Student: The target is an SRPBCC family protein from Luteococcus.

Target sequence: MTMQYTCEAEIAVARARVVELMADGNRAAEWMPGLASYRAVEGERGRPGSVSELRFDGVPGSGEMIEKVERRDEEHLDVVYLLGPVRNVVHNRFVELPDGRTQWTAEHIFHLPPGMVEGIGEQGQAGFRTNTQRSMETFKAWCEANA

Starting binder: MSLRDELFDIVREYAKPYNVGADFAFHLVAYILRKHGYPTEDFERRASAILADPDASPEEIYEVFKEAIERALEAKR

A model of the two together, with the target as the first chain:
């Protein structure tokens, strides 16, 4: 079962700089609230083919979130996030706008175990879209302050 | 570790600070509740509502998730 939505943000920073700032794993905790660790378990953190573990203000035994970077270039970031049986595929696009701003589009696809969330799909989708949008706006604000 | 403690640990790590992890906490908690035979409709409604609230703080999200989990665990099949 899948649930899918798209969010977007315009960032008042040139595309190359947006991509550079987003790719800097040493600064991820500055814009990702609650991030306690971001550690590569295969490959180099944030590079195509890499697998990394993310932990937030967590308790031992809660499980780690896994990040798999499938594609990263000047226009794309394709990544898979895993937490237990829940999988989120994210397709990011970065398009340079005429005035030197960046249009960031993020398509989210959640793959859910069978029988899950059948009666709440659109309501849950609205909540997830809102939460994702606010997370993107957090990065946008940080990016604009650090450009 | 009890089921309640397991669910609260997931929420504490992923739902307490405001971040994209709250979506994962929602799905994972709902999955675990269903797997153990608990009804999830009330949890799903309450948790999705707070996630949709643009003014909700991370602390509010965390507390709503915890309360909804307790309500689900107290519900009988």
């Amino acid at each position: 079962m899948t649930m899918q939505y798209t969010c977007e943000a315009e960032i008042a920073v040139a595309r190359a700089r947006v991509v550079e700032l987003m790719a800097d794993g040493n600064r991820a905790a500055e814009w990702m609230p609650g991030l306690a660790s971001y550690r590569a378990v295969e490959g180099e953190r944030g590079r195509p083919g890499s697998v990394s573990e993310l932990r937030f203000d967590g308790v031992p035994g809660s499980g780690e979130m896994i990040e798999k970077v499938e594609r990263r270039d000047e226009e794309h970031l394709d990544v898979v996030y895993l937490l237990g049986p829940v999988r989120n595929v994210v397709h990011n696009r970065f398009v340079e706008l005429p005035d030197g701003r960046t249009q960031w589009t993020a398509e989210h696809i959640f793959h859910l175990p069978p029988g899950m969330v059948e009666g709440i799909g659109e309501q849950g989708q609205a909540g997830f879209r809102t939460n994702t949008q606010r997370s993107m706006e957090t990065f946008k604000a940080w990016c604009e302050a650090n450009a | 570790m009890s089921l309640r403690d397991e669910l609260f640990d997931i929420v504490r790590e992923y739902a307490k600070p405001y971040n994209v992890g709250a979506d994962f906490a929602f799905h994972l908690v709902a999955y675990i509740l269903r797997k153990h035979g608990y009804p999830t409709e009330d949890f799903e409604r309450r948790a999705s509502a707070i996630l949709a609230d643009p003014d909700a703080s991370p602390e509010e999200i965390y507390e709503v998730f915890k309360e909804a989990i307790e309500r689900a665990l107290e519900a009988k099949r």

Every structure and binding outcome here is a computed prediction, with no measurement behind it.

In the binder's second helix, N19 rests on target F56 and hydrogen-bonds through its backbone to N131, while D23 meets target F110 and F128 and bonds to N131. Is complex formation favoured or disfavoured by N19F/D23N?

Tutor: Favoured, the predictions say, and this becomes the working design. F19 keeps the backbone bond and touches target S135. N23 hydrogen-bonds to target Y5, N131, T132 and the F128 backbone. A neutral amide may suit these aromatic surroundings better than a charge, though either change could be responsible.

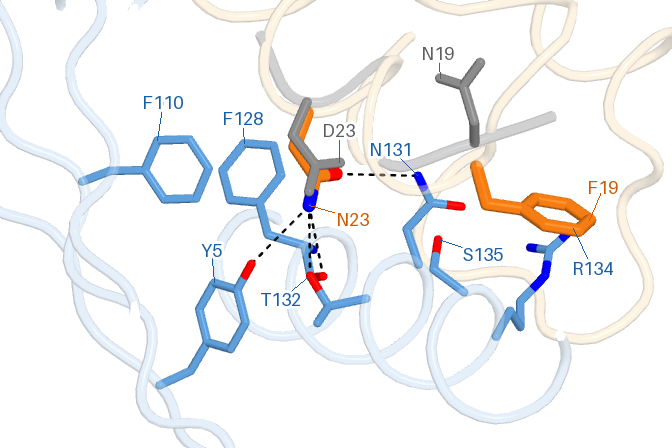
N19F/D23N near target Y5, F128, N131 and S135, with old side chains gray, new ones orange and target residues blue. Throughout, dashed lines are the polar contacts of just the one model drawn; the description keeps to bonds found in a majority of the models.

Student: In helix 3, binder E44 grazes target I120, and A52 grazes target Q123, G127 and T130. Would E44L/A52F likely compromise the binder's hold?

Tutor: Yes, likely severely. No reliable binding arrangement emerges. Phenylalanine may be too bulky beside the target's helix, but the changes are not separated.

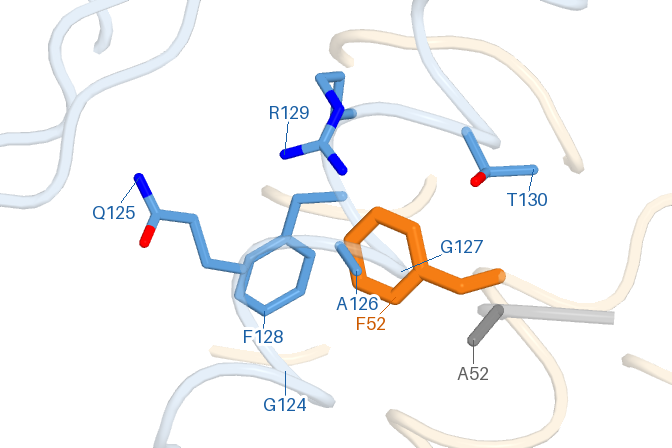
A52F laid onto the earlier pose, near target G127 and T130.

Student: Binder E13, in helix 1, forms a salt bridge with target R55 and hydrogen-bonds to S62 and the F56 backbone. How would you characterise E13R?

Tutor: Neutral: predicted binding is about the same, so E13 stays. Arginine loses the salt bridge but bonds to target S62 and the D57 and G63 backbones, which may compensate.

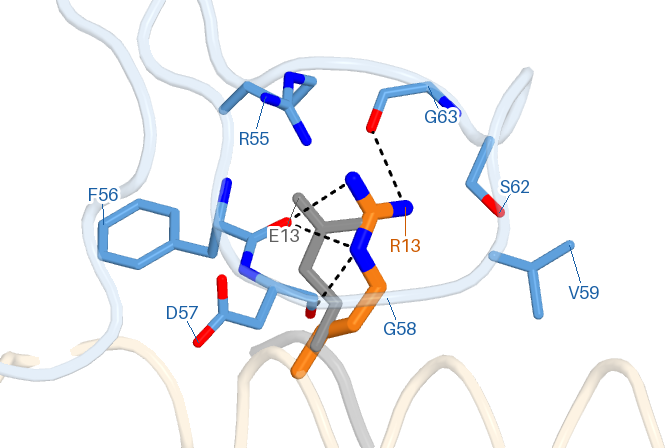
E13R beside target R55, D57, S62 and G63.

Student: Binder F24, in helix 2, nestles among target M65, Y81, L83, V86, N88 and F110. Loop residue P54 skims target T130 and R134. Would F24M/P54A make a stronger or weaker candidate?

Tutor: Much weaker, it seems, with no dependable model of the complex. Flexible methionine may fill that largely hydrophobic pocket less well than a ring, although losing proline could also matter.

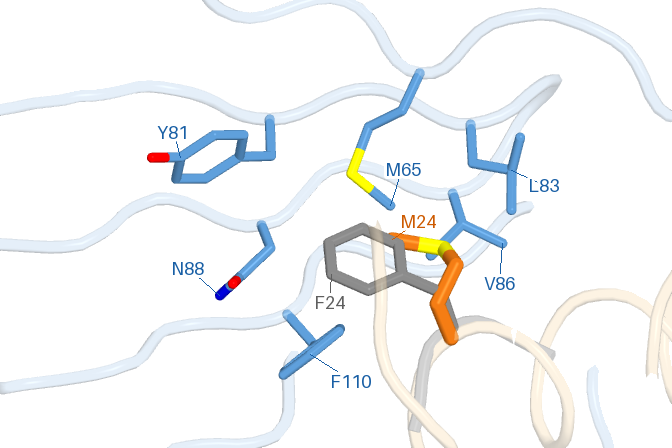
F24M laid onto the earlier pose, among target M65, Y81, V86 and F110.

Student: Binder Y31, in helix 2, lies against target P85, P113 and M116, while loop residue S57 has no lasting contact. Is Y31W/S57W positive, negative or null for affinity?

Tutor: Strongly negative, most likely. The binder cannot be placed with confidence. Tryptophan might crowd the target's prolines, but neither change is isolated.

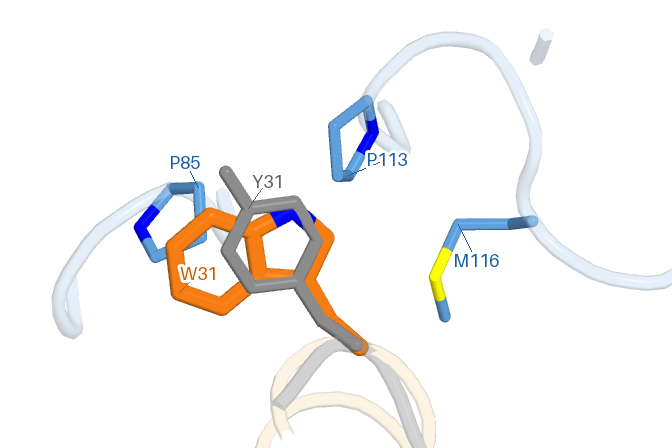
Y31W laid onto the earlier pose, near target P85, P113 and M116.

Student: Binder S48, in helix 3, brushes target G124 and G127. Does S48G give a better, worse or equivalent binder?

Tutor: A better binder, by prediction, and it is carried forward. G48 lightly touches those glycines and target Q123, while target I120 trades contact with binder F26 for H27. Removing the side chain plausibly lets the helices sit more comfortably together.

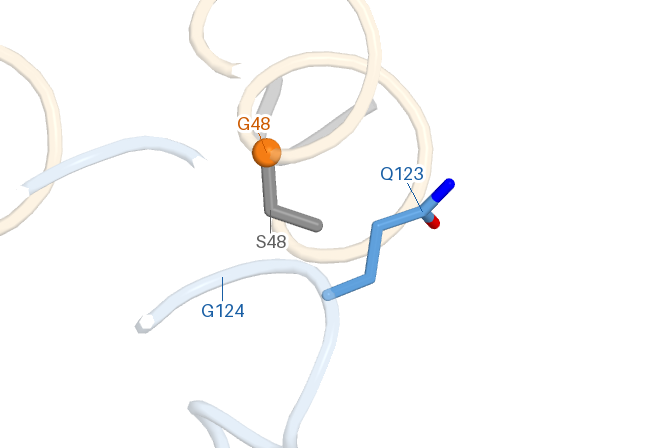
S48G opposite target Q123 and G124.

Student: In helix 2, binder H27 contacts target V86, F110, L112, I120 and F128, and L28 contacts target L83 and P85. Does H27I/L28F favour or disfavour the complex?

Tutor: It is predicted to favour it, so both join the working design. I27 keeps most partners, exchanging target I120 for M116, and F28 adds target G84. Binder F26 regains I120. Isoleucine probably suits this oily patch better than polar histidine, and the new ring may cover more loop, but their shares are unknown.

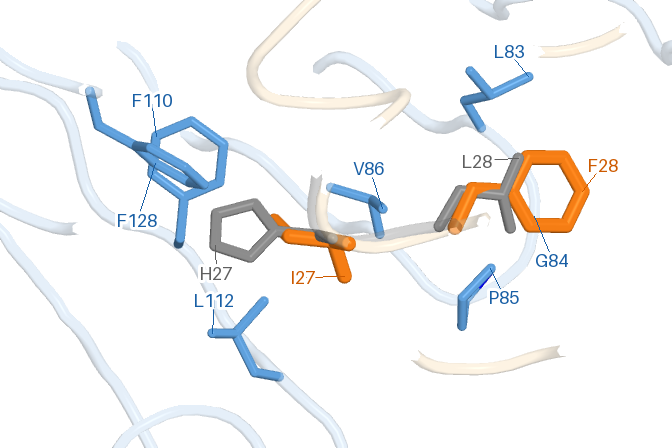
H27I/L28F against target L83, G84, P85, V86 and F110.

Student: Binder E13 still pairs with target R55. Its neighbour Y14 leans on target F56, M65 and L83 and bonds to the G63 and M65 backbones. Would E13P/Y14Q likely loosen the hold?

Tutor: Yes, likely by a lot. P13 only skims target D57 and V59, and Q14 finds no consistent partner. Proline may distort helix 1, and glutamine lacks the ring that covered those hydrophobic residues.

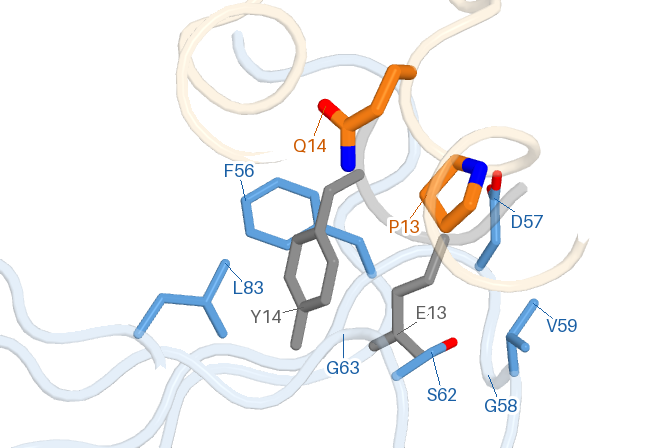
E13P/Y14Q near target F56, D57, V59 and G63.

Student: In helix 2, binder A22 just reaches target N131, and F28 covers target L83, G84 and P85. What is the effect of A22E/F28H?

Tutor: Unfavourable: predicted binding suffers. E22 gains a hydrogen bond to target N131, but H28 loses L83. The new bond may not repay the lost hydrophobic contact, or the charge may itself cost something.

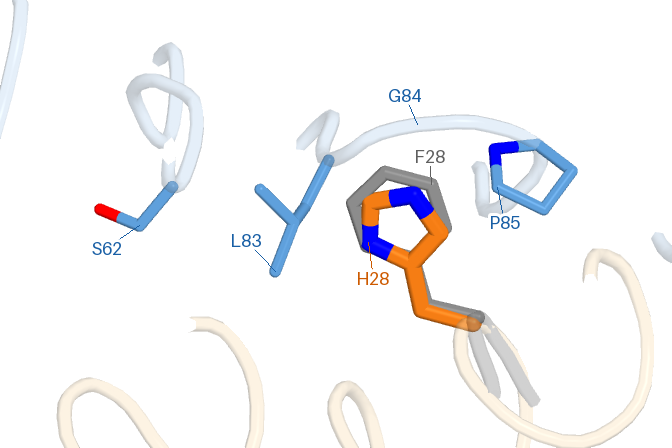
F28H beside target L83, G84 and P85.

Student: Binder F24 sits in the pocket that includes target Y81 and N88. Would F24Y alone make a stronger or weaker candidate?

Tutor: Far weaker, it seems. Y24 loses both those contacts, and binder E13 loses its bonds to target F56 and S62. The only chemical difference is a hydroxyl, so the pocket probably lacks the room or a suitable partner for it.

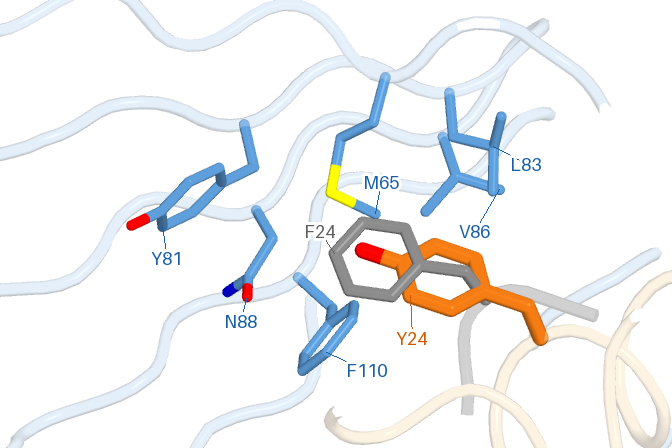
F24Y among target M65, Y81, N88 and F110.

Student: Binder Y14 and loop residue P17 both touch target F56, with Y14 also on M65 and L83. How does Y14R/P17E rate for affinity?

Tutor: Very negative, most likely, and no trustworthy pose appears. Putting charges against this hydrophobic surface could explain it, as could a floppier binder loop.

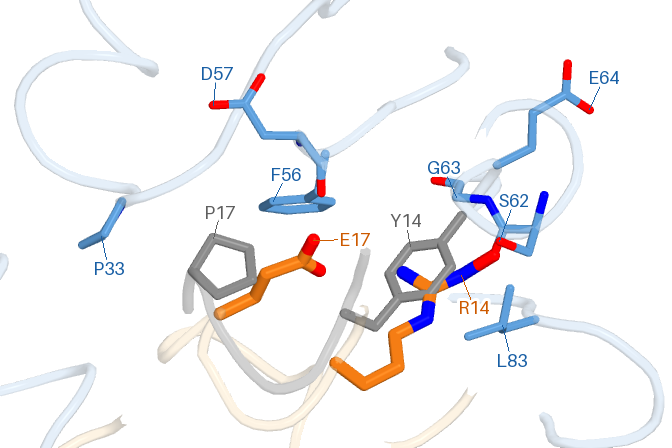
Y14R/P17E near target F56, G63 and L83.

Student: Binder I27 fits against target V86, F110, L112, M116 and F128, while A49, in helix 3, grazes target Q123. Is I27K/A49Y better, worse or equivalent?

Tutor: A much worse binder is predicted, with no settled placement. Burying lysine's charge in that greasy patch is a plausible cause, though tyrosine's bulk may contribute.

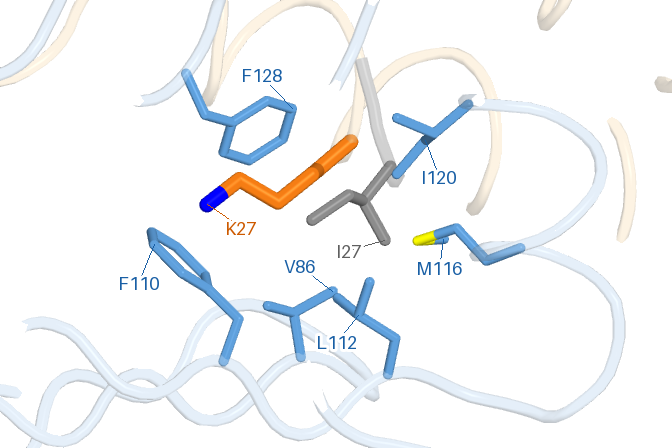
I27K among target V86, F110, L112 and F128.

Student: Binder F26, in helix 2, touches target I120 and F128. L51, in helix 3, touches target G127, F128 and N131. Is complex formation favoured by F26N/L51F?

Tutor: Heavily disfavoured in the predictions, which leave the pose uncertain. Asparagine gives up hydrophobic surface, while a rigid ring may fit badly at 51. Either could disturb the packing around target F128.

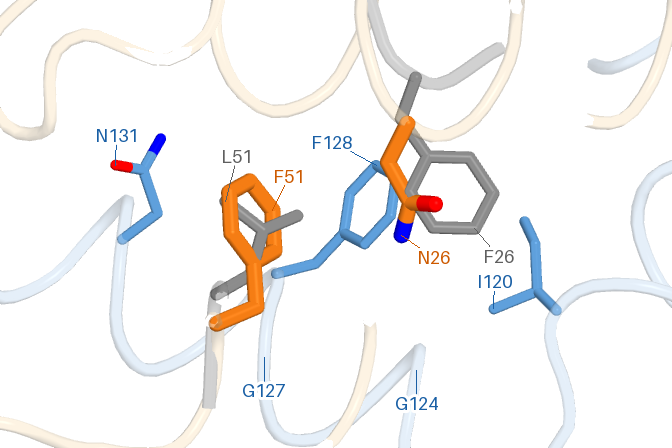
F26N/L51F around target I120, G127 and F128.

Student: Binder Y14 still covers target F56, M65 and L83, and L51 still meets target G127, F128 and N131. Would Y14V/L51K likely compromise the hold?

Tutor: Yes, likely to a large degree. V14 makes no stable contact, and K51 loses target N131. Valine is probably too short to replace tyrosine, although lysine's charge might also hurt.

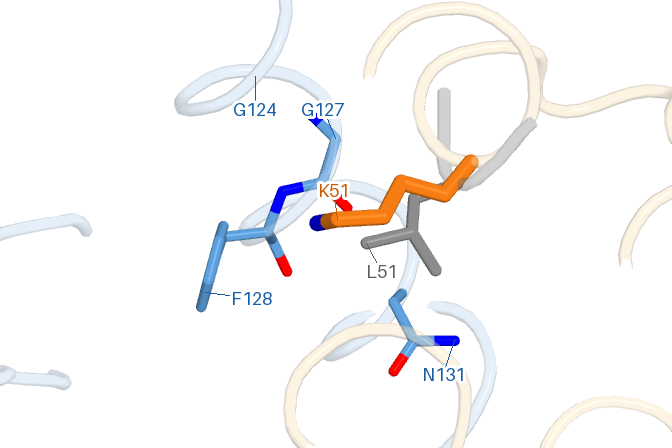
L51K beside target G127, F128 and N131.

Student: With binder E13 bridging to target R55 and L51 lying on target G127, F128 and N131, how would you characterise E13R/L51M?

Tutor: Favourable: predicted binding improves, and the working design takes both. R13 bonds to the target's V59 and S62 backbones, M51 keeps leucine's partners, and binder Y18 and A30 gain target P33 and M116, respectively. E13R alone was neutral earlier, hinting that pliable methionine helps, but the surrounding design has changed since, so the credit is uncertain.

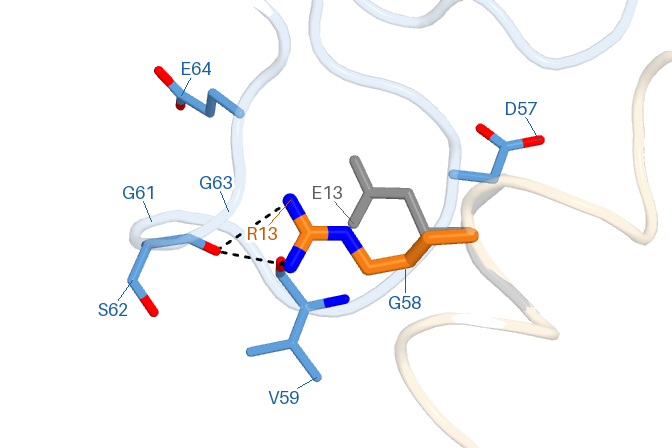
E13R along target V59, G61 and S62.

Student: Binder F24 keeps its pocket, including target Y81 and N88, and K76, near the chain's end, has no regular partner. Is F24Y/K76G a stronger or weaker candidate?

Tutor: Considerably weaker, it seems. Y24 again loses those pocket contacts, and binder R13 and Y14 lose bonds to target S62 and G63, respectively. G76 stays out of contact. Given the result for F24Y alone, the hydroxyl is the likely cause.

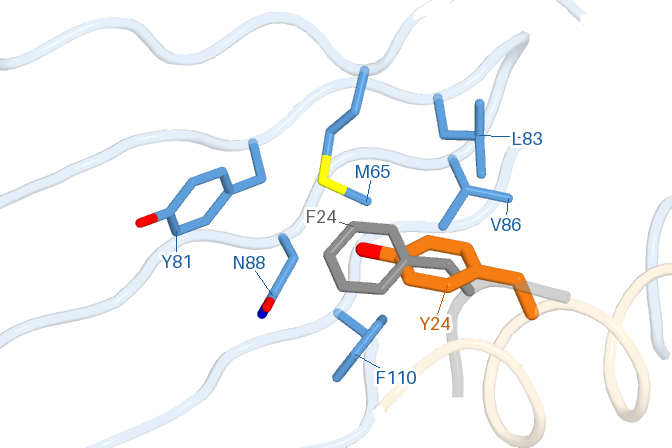
F24Y within the pocket of target Y81, L83, N88 and F110.

Student: Binder loop residue Y18 spans target M32, P33, S135 and T138. V20, in helix 2, meets target T132 and S135, bonding to S135 through its backbone. Is Y18A/V20L positive, negative or null?

Tutor: Sharply negative, most likely. A18 keeps target P33 and makes a backbone bond to S135, but loses M32 and T138. L20 makes only glancing contacts. Losing the ring and lengthening valine may both spoil the fit.

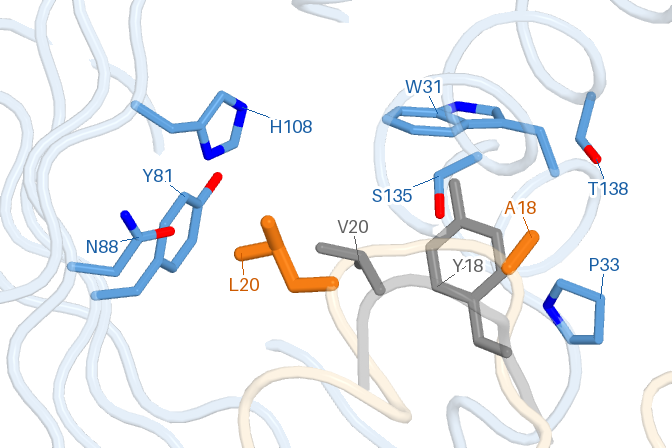
Y18A/V20L near target P33, N88, S135 and T138.

Student: Binder A52 lightly touches target Q123, G127 and T130. How do you evaluate A52V?

Tutor: A far worse binder, as modelled. V52 presses on target G127 and T130 and makes a backbone bond to R134, but the pose shifts, and binder Y14 loses target F56 and G63. Even modest extra bulk here seems to push the binder out of place.

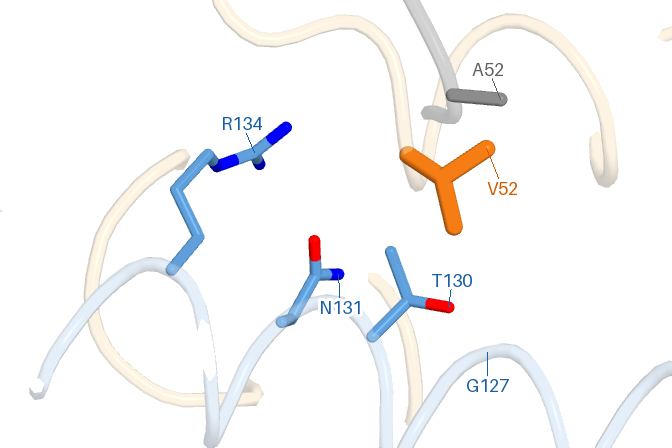
A52V near target G127, T130 and R134, with the old binder laid onto the new pose.

Student: Binder I27 occupies the patch around target V86, F110 and L112, and G48 skims target Q123, G124 and G127. Does I27Y/G48K favour or disfavour the complex?

Tutor: It is predicted to disfavour it greatly. The binder adopts a different pose, with Y27 on target I120, G124 and F128, and K48 without a lasting contact. Either larger side chain may be too big for the original arrangement.

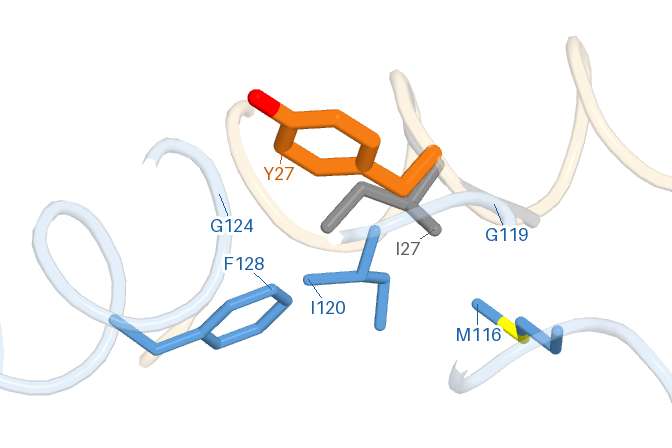
I27Y near target I120, G124 and F128, with the old binder laid onto the new pose.

Student: Which design comes out best, and what does this target want?

Tutor: The best carries E13R/N19F/D23N/H27I/L28F/S48G/L51M. It is predicted to bind far better than the start, with a confidently modelled interface.

Final binder: MSLRDELFDIVRRYAKPYFVGANFAFIFVAYILRKHGYPTEDFERRAGAIMADPDASPEEIYEVFKEAIERALEAKR

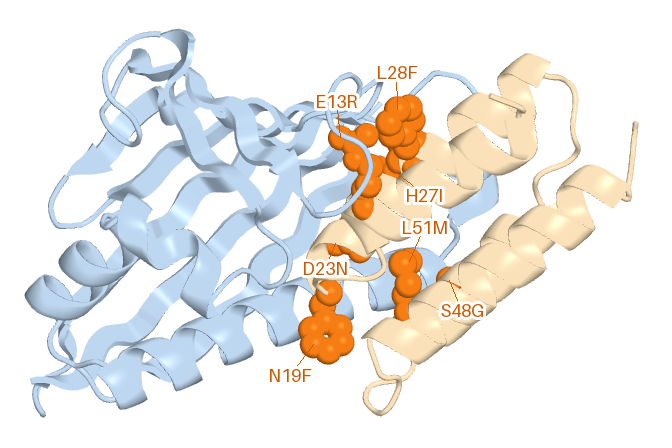
The whole final complex, with the target pale blue, the binder pale orange and side chains that differ from the start as orange spheres.

The predictions favour a hydrophobic face on binder helix 2: F24 in the pocket by target Y81 and F110, I27 beside it, and F26, F28 and Y31 around them. Neutral N23 supplies hydrogen bonds to target Y5, N131 and T132. Binder Y14 and Y18 provide flanking rings, while position 13 accepts glutamate or arginine, both able to bond to the target's backbone.

On helix 3, they favour glycine at 48 and alanine at 52, facing the target's G124 and G127 stretch, with flexible, nonpolar methionine or leucine at 51.

The clearest things to avoid are a hydroxyl on the ring at 24 and added bulk at 52. Paired changes also argue, less directly, against removing the rings at 14, 18 and 26, or placing charge or a large ring at 27.